The starting design is a 93-residue minibinder aimed at a fimbrial-type adhesion domain-containing protein from Pseudomonas. All structures and binding effects described here are computed, not measured, and may be mistaken.

Target sequence: MKKSLLTLPLGLTLTLAGQAAFAFTGTINFQGRIDSATCPIEVIDPVSGSVNGPVLIGFANTKQFTSIGDESAGKTFALKLTPGGGCVVPPGSTAATVTFSSVYGGVGPSDAYHGLKPLAGVAQGLGVAIKDSRGALIPNGDASRSYPISITDPSTLTFHAVYKSYLTAVTAGPAESDVNFTVNII

Starting binder: MSEVLKELEKLIKIFNDGFGILSIQYEKNGNQFAAKIERKEEDGKISYKVKIYSKFNGKEDVTVENFGEDEKDKAIDYLRNSLIDFIKKVEAQ

Here is the predicted structure of the unmutated complex.
Amino acid sequence: MKKSLLTLPLGLTLTLAGQAAFAFTGTINFQGRIDSATCPIEVIDPVSGSVNGPVLIGFANTKQFTSIGDESAGKTFALKLTPGGGCVVPPGSTAATVTFSSVYGGVGPSDAYHGLKPLAGVAQGLGVAIKDSRGALIPNGDASRSYPISITDPSTLTFHAVYKSYLTAVTAGPAESDVNFTVNII
Amino acid sequence: MSEVLKELEKLIKIFNDGFGILSIQYEKNGNQFAAKIERKEEDGKISYKVKIYSKFNGKEDVTVENFGEDEKDKAIDYLRNSLIDFIKKVEAQ
Repeated sequence: MKKSLLTLPLGLTLTLAGQAAFAFTGTINFQGRIDSATCPIEVIDPVSGSVNGPVLIGFANTKQFTSIGDESAGKTFALKLTPGGGCVVPPGSTAATVTFSSVYGGVGPSDAYHGLKPLAGVAQGLGVAIKDSRGALIPNGDASRSYPISITDPSTLTFHAVYKSYLTAVTAGPAESDVNFTVNII
Repeated sequence: MSEVLKELEKLIKIFNDGFGILSIQYEKNGNQFAAKIERKEEDGKISYKVKIYSKFNGKEDVTVENFGEDEKDKAIDYLRNSLIDFIKKVEAQ
């Protein structure tokens, strides 16, 4: 919840509870478009089916990051494409790919991870890594593997987001990111 | 408690349907559990890596267990039982 960040100035007292600073949570806002058609894309939780605002990656503790490339548990999310209501998937289309692009720049090896929002005290040494349905990294700016889609029924494209370290020294702090996506219909 | 276990069972179905990752998190009264199973394919061999982070009454622990290609169900059971045991510890306080 973005408003709970405004309670961090209680965090003048977060310094008081330095032990509590070992844990952090983050969200990813999503903005996007359909490359070949103007269709709304819902960001959903594939377990509940609910349309959620931010993707809540959850908590991660620096204890989880002892070697470069270590990952938090992360959060599974999905993009839902629903034909109809003015949204026309081109006839003959069978698949889609998704490209995720960092708002705050790429970090990590070959800039493949998504940088965090530069808030005061932001966590250092990690970024957000997005993985496809088979667990393979989708590098910042690269297209995912193809996902099957329907021209008439809703299609759900499932992904996983984690925090992933690119430095051995990971520091606790805010860990929000904004990531743009583009859905390319094939 | 039963809510997170219901969530886990739905995630297990997604994982069994071919998604390469199973991930679950639970937090109550400052106690934390976060676990992931990741399907790995290296040199044509499939394995399942389970990483579990826990924090119980301030004490943190990280474990990593690896399971072979025919041990997918064992990896799932390891994570499930670890979460159940963690929830029982938290609720016994």

The binder lays a four-stranded sheet across the target, with Gln25 and Tyr53 against the target's Phe59. From a binder loop, Phe19 settles among target residues Thr76, Ser133, Thr158, Phe159 and His160, while the binder's first helix rests on a target loop at Pro46 and Val47. Each new design is made from the running best and compared with it.

## A shorter acid

What happens with p.Glu38Asp? The binder's Glu38, on strand 2, forms a salt bridge with the target's Lys131 but also lies near the like-charged Glu71.

The predicted effect is positive, and this becomes the running best. Asp38 has the same charged neighbours, and binder Lys36 loses a hydrogen bond to the backbone of target Ser72, so the contacts do not explain the gain.

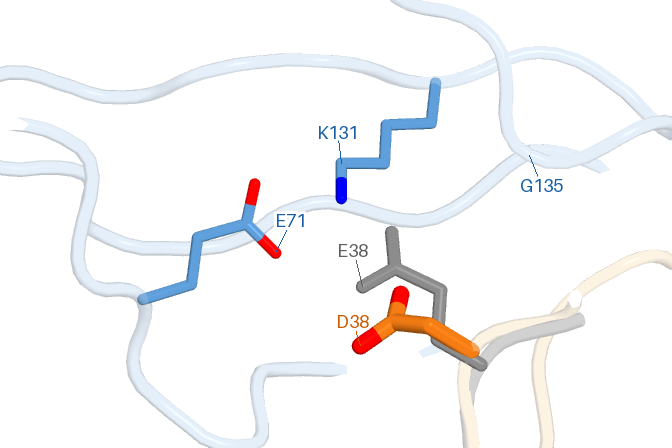
Close-up of p.Glu38Asp with target Glu71 and Lys131, showing the old side chain in gray, the new one in orange and target residues in blue. These views use one predicted model apiece and draw its polar contacts as dashes; the description keeps to bonds found in a majority of the models.

## Amides and a hydroxyl

How does the binder take p.Glu7Gln, p.Gln25Glu and p.Tyr53Phe together? Glu7, on helix 1, grazes the target's Val47 and Lys75. Gln25, on strand 1, hydrogen-bonds to the target backbone at Ile57, Phe59 and Gly74, and Tyr53, on strand 3, to target Asn61.

This design is predicted to bind worse and is dropped. Gln7 now rests on Val47, but Glu25 keeps only the bond to Phe59, and Phe53 loses the bond to Asn61. Both losses remove a hydrogen-bond donor, and either could be responsible.

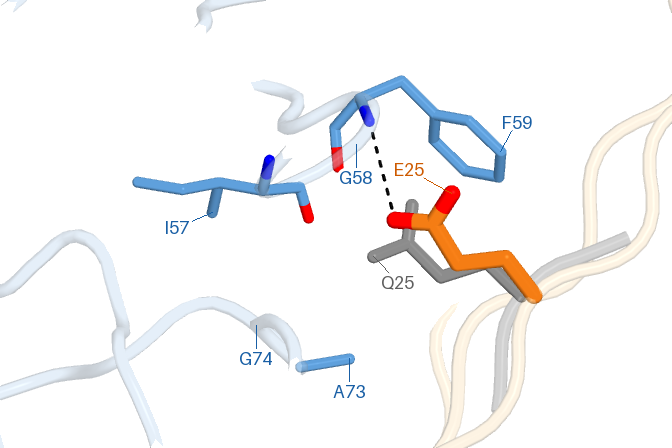
The p.Gln25Glu site, with target Ile57, Gly58, Phe59 and Gly74.

## Two alanines

What do p.Lys13Ala and p.Gly20Ala do? Lys13, on helix 1, has no steady contact with the target. Gly20, in the binder loop, makes a backbone-to-backbone hydrogen bond with target Ser133.

The pair is predicted to bind better, and both mutations are carried forward. Ala20 keeps the bond and adds a methyl group against target Arg134, while Ala13 stays out of contact. The added packing, perhaps with a stiffer loop, is a plausible cause, though neither mutation is tested alone.

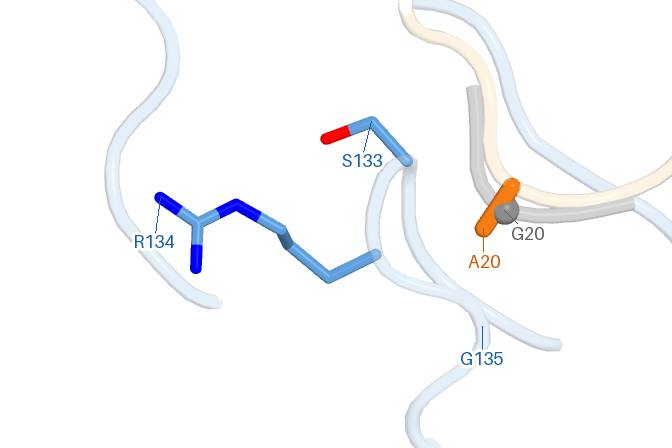
p.Gly20Ala beside target Ser133, Arg134 and Gly135.

## Position 20 again

What about p.Ala20Gln? The binder's Ala20 bonds to the backbone of target Ser133 and leans on Arg134.

Here the predicted effect is negative, so alanine stays. Gln20 makes the same contacts, leaving the reason unclear. A long, flexible side chain may cost more to hold still without offering anything beyond what the methyl group does.

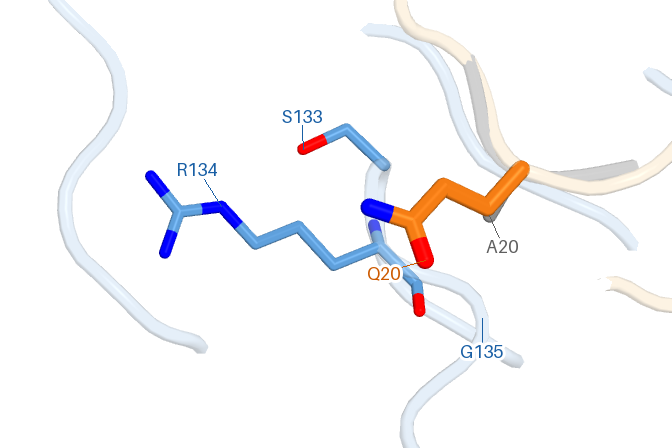
p.Ala20Gln next to target Ser133, Arg134 and Gly135.

## Hydrophobics on strand 2

How do p.Gln32Leu and p.Lys36Phe fare? Gln32 touches the target's Phe59 and hydrogen-bonds to its Asn61. Lys36 forms a salt bridge with target Glu71 and contacts Ala73 and Val162, although the target's positive Lys131 is close.

The design is predicted to bind worse and is set aside. Leu32 still touches Phe59, and Phe36 lies against Glu71, Ser72 and Ala73, but the hydrogen bond and salt bridge are gone. Nonpolar contact seems a poor trade for at least one of them.

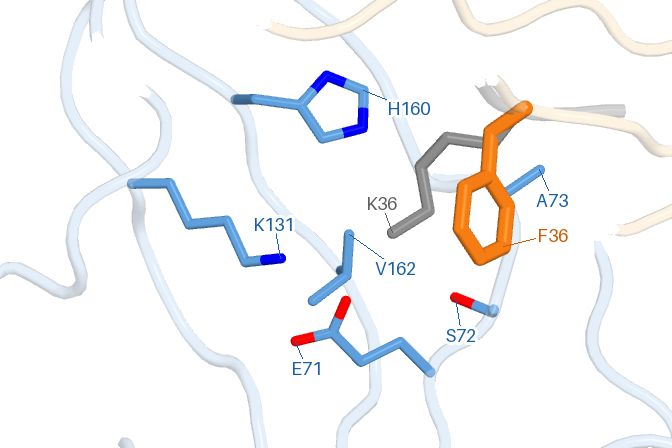
p.Lys36Phe among target residues including Glu71, Ser72, Ala73 and Lys131.

## The second helix

Does p.Ile87Val matter? Ile87 sits on the binder's helix 2, with no lasting target contact.

Predicted binding is about the same, and the running best stands. Val87 is also clear of the interface, so trimming one carbon here probably goes unnoticed by the target.

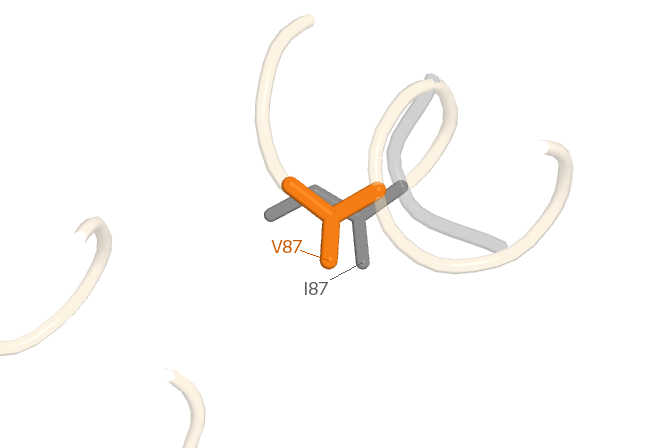
p.Ile87Val, with no target residue near enough to be drawn.

## Beside the proline

What follows from p.Ile14Met? Ile14, on the binder's helix 1, rests against target Pro46.

The predicted effect is neutral, and isoleucine is retained. Met14 touches the same proline, and binder Lys51 picks up contact with target Gln64. This spot appears to accept either a branched or a straight hydrophobic side chain.

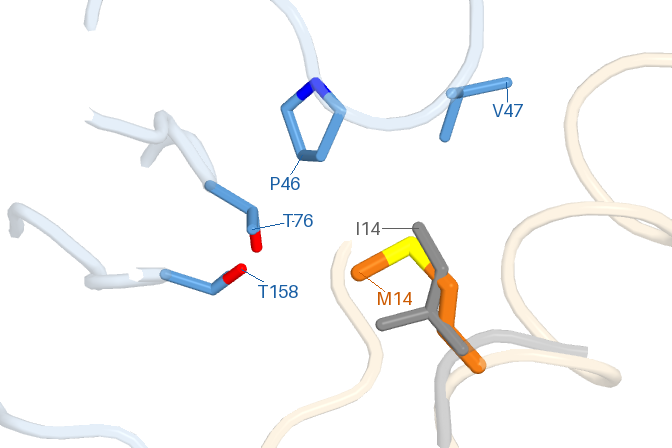
p.Ile14Met with target Pro46, Val47, Thr76 and Thr158.

## Across strands 1 and 3

What comes of combining p.Ser23Glu, p.Glu27Ser and p.Lys51Ile? On strand 1, Ser23 hydrogen-bonds to the target backbone at Ala73 and Gly74, and Glu27 only brushes target Phe59. On strand 3, Lys51 bonds to the target backbone at Gln64 and Glu71.

The predicted effect is strongly negative, and none is kept. Glu23 gives up serine's bonds, reaching instead to the backbone of target Thr76 and lying against Gly74, Lys75 and His160. Ile51 makes no steady contact, and Ser27 remains peripheral. Losing the original backbone bonds probably hurts, but the blame cannot be divided among the mutations.

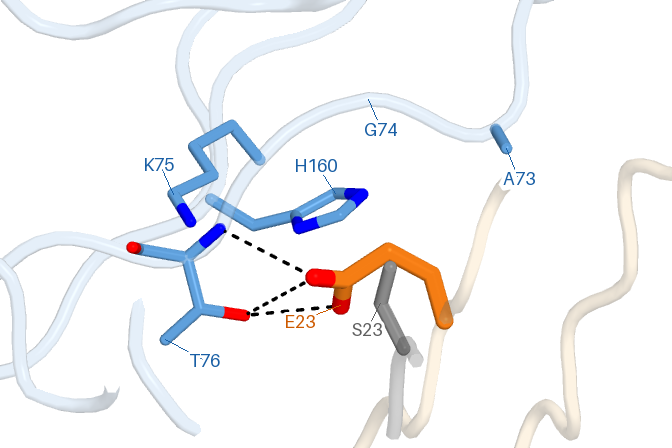
p.Ser23Glu along target Ala73, Gly74, Lys75, Thr76 and His160.

## Trading polarity

How does the interface respond to p.Lys10Met and p.Ile21Gln? Lys10, on helix 1, lies against the target's Val47. Ile21, on strand 1, sits against its Lys131 and His160.

This combination is predicted to bind worse, leaving the running best in place. Met10 still meets Val47, whereas Gln21 keeps His160 but loses Lys131. Isoleucine may better suit the hydrocarbon stem of that lysine, though Met10 could also contribute.

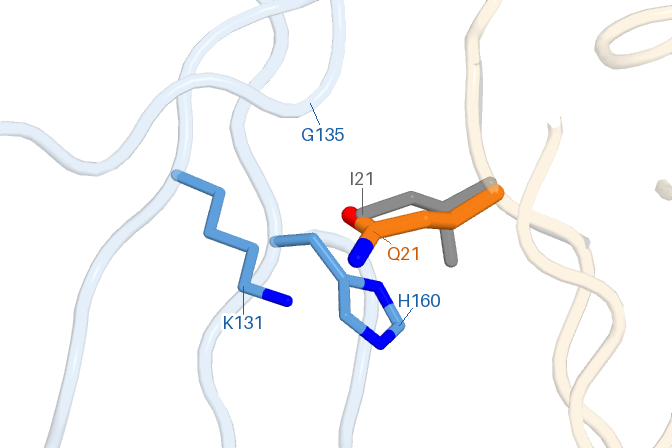
p.Ile21Gln with target Lys131, Gly135 and His160.

## From ring to acid

What does p.Tyr53Glu do on its own? The binder's Tyr53 spreads over target Phe59, Asn61, Lys63 and Gln64, and hydrogen-bonds to Asn61.

The predicted effect is negative, so tyrosine remains. Glu53 touches only Gln64, and binder Lys51 loses its bonds to the target backbone. New hydrogen bonds from binder Lys10 and Glu60 evidently do not compensate. The ring probably both covers this patch and helps position its neighbour.

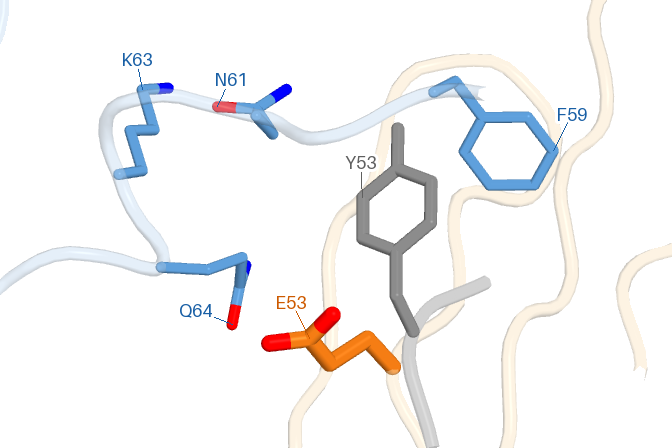
p.Tyr53Glu facing target Phe59, Asn61, Lys63 and Gln64.

## Helix 1 and strand 2

What happens with p.Glu7Arg, p.Leu11Tyr and p.Lys40Ile? Glu7 and Leu11, on helix 1, both touch the target's Val47 in the running best. Lys40, on strand 2, has no regular partner on the target.

The design is predicted to bind better, and all three mutations join the running best. Tyr11 keeps Val47, adds contact with target Thr76 and hydrogen-bonds to target Asp45 and Lys75. Arg7 only skims Val47, and Ile40 stays out of contact. Tyrosine, with a ring for packing and a hydroxyl for bonding, is the likeliest contributor, but it is not tested separately.

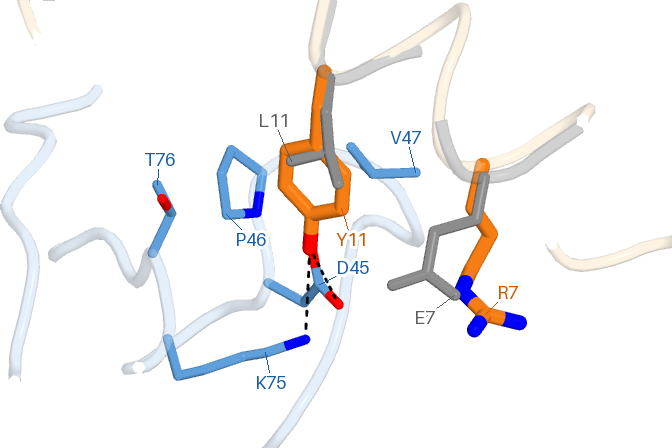
p.Leu11Tyr and p.Glu7Arg with target Asp45, Pro46, Val47, Lys75 and Thr76.

## An added hydroxyl

Does p.Phe33Tyr change anything? The binder's Phe33, on strand 2, makes only glancing contact with target Phe59.

The prediction is essentially unchanged, and the mutation is not adopted. Tyr33 is just as marginal, and its hydroxyl finds no target partner, which may be why it makes so little difference.

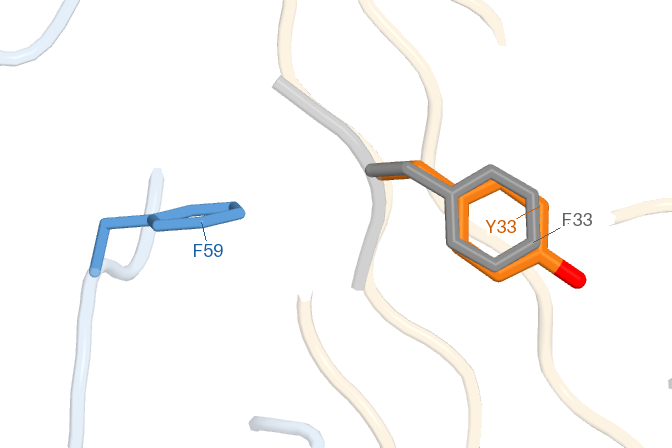
p.Phe33Tyr near target Phe59.

## Two lysines

How do p.Lys10Met and p.Lys36Tyr work as a pair? Lys10 touches the target's Val47, while Lys36 pairs with its Glu71 and contacts Ala73 and Val162.

They are predicted to bind worse and are discarded. Met10 keeps Val47. Tyr36 lies on target Ser72 and Ala73 without the salt bridge, and binder Lys51 loses its bond to the Glu71 backbone. Both designs with an aromatic at 36 fall back, suggesting the charge matters, but so do both with Met10, so the cause stays uncertain.

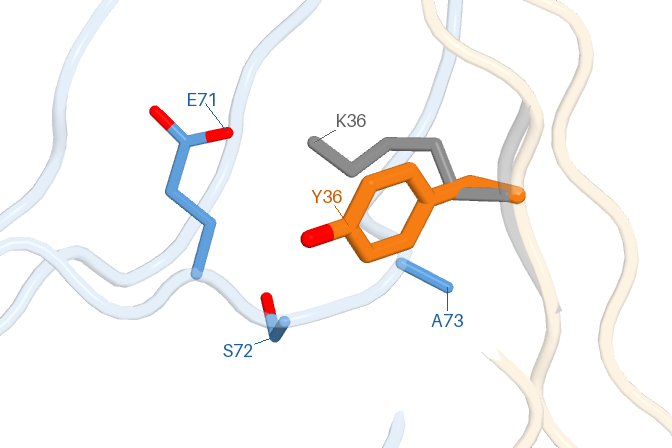
p.Lys36Tyr with target Glu71, Ser72 and Ala73, the old binder laid onto the new pose.

## The loop and the sheet

What is the effect of p.Phe19Leu, p.Tyr26Ser and p.Lys51Leu? Phe19 nestles among target Thr76, Ser133, Thr158, Phe159 and His160. Tyr26, on strand 1, hardly reaches target Phe59, and Lys51 bonds to the target backbone at Gln64 and Glu71.

This design is predicted to bind far worse and goes no further. It has no reliable modelled placement on the target, so new contacts cannot be read. Leucine may underfill the site at 19 and cannot make lysine's bonds at 51, while losing Tyr26 might unsettle the binder's fold.

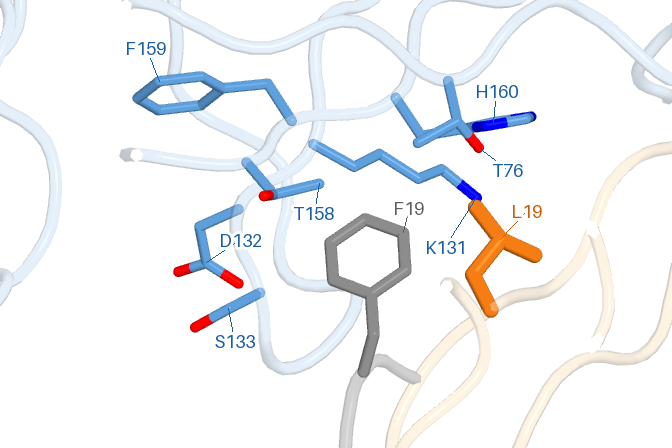
p.Phe19Leu, laid onto the earlier design's pose, with target residues including Thr76, Ser133, Thr158, Phe159 and His160.

## Three charges

What about p.Arg7Glu, p.Ile21Lys and p.Phe33Arg? Arg7 and Phe33 lie at the fringe, near the target's Val47 and Phe59 respectively. Ile21 sits against target Lys131 and His160.

The predicted effect is sharply negative, and the running best is unchanged. No trustworthy pose emerges, so any explanation is tentative. Lys21 would put a positive charge beside target Lys131, and Arg33 could disturb the binder's own packing. Glu7 is a weaker suspect, since earlier designs dock with it.

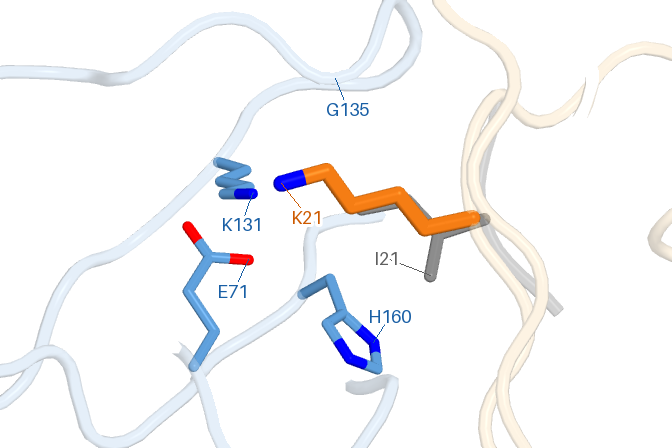
p.Ile21Lys, laid onto the earlier design's pose, with target Glu71, Lys131 and His160.

## What this target wants

The best design overall carries p.Glu7Arg, p.Leu11Tyr, p.Lys13Ala, p.Gly20Ala, p.Glu38Asp and p.Lys40Ile. It is predicted to bind far better than the start, with a confidently modelled interface.

Final binder: MSEVLKRLEKYIAIFNDGFAILSIQYEKNGNQFAAKIDRIEEDGKISYKVKIYSKFNGKEDVTVENFGEDEKDKAIDYLRNSLIDFIKKVEAQ

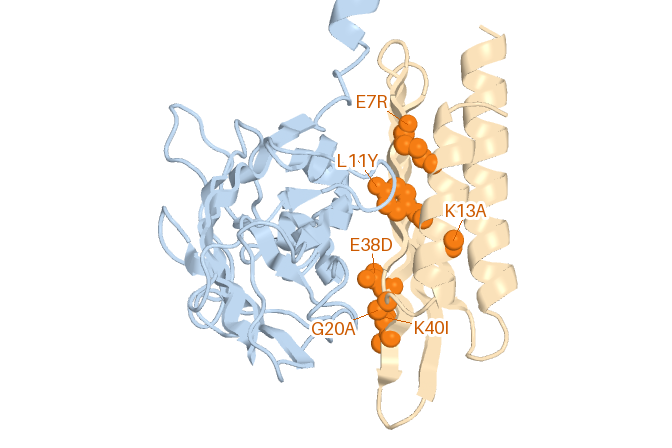
The final complex, with the target in pale blue, the binder in pale orange and side chains that differ from the start as orange spheres.

The predictions favor a binder that combines well-fitted rings with hydrogen bonds to the target's backbone. That means Phe19 by target His160, Tyr53 over target Phe59 and Asn61, and Tyr11 reaching target Asp45 and Lys75. On the sheet, Ser23, Gln25 and Lys51 supply the backbone bonds, and Lys36 pairs with target Glu71. Small alanine suits binder position 20, hydrophobic isoleucine suits 21, and position 14 takes isoleucine or methionine. Aspartate is preferred to glutamate at 38, for reasons the contacts leave open.

The clearest things to avoid are glutamate at 53 and glutamine at 20, each predicted to weaken binding on its own. Evidence from combined mutations also argues against acids at 23 and 25, hydrophobic replacements for Lys36 or Lys51, a smaller side chain at 19, and a polar or charged one at 21.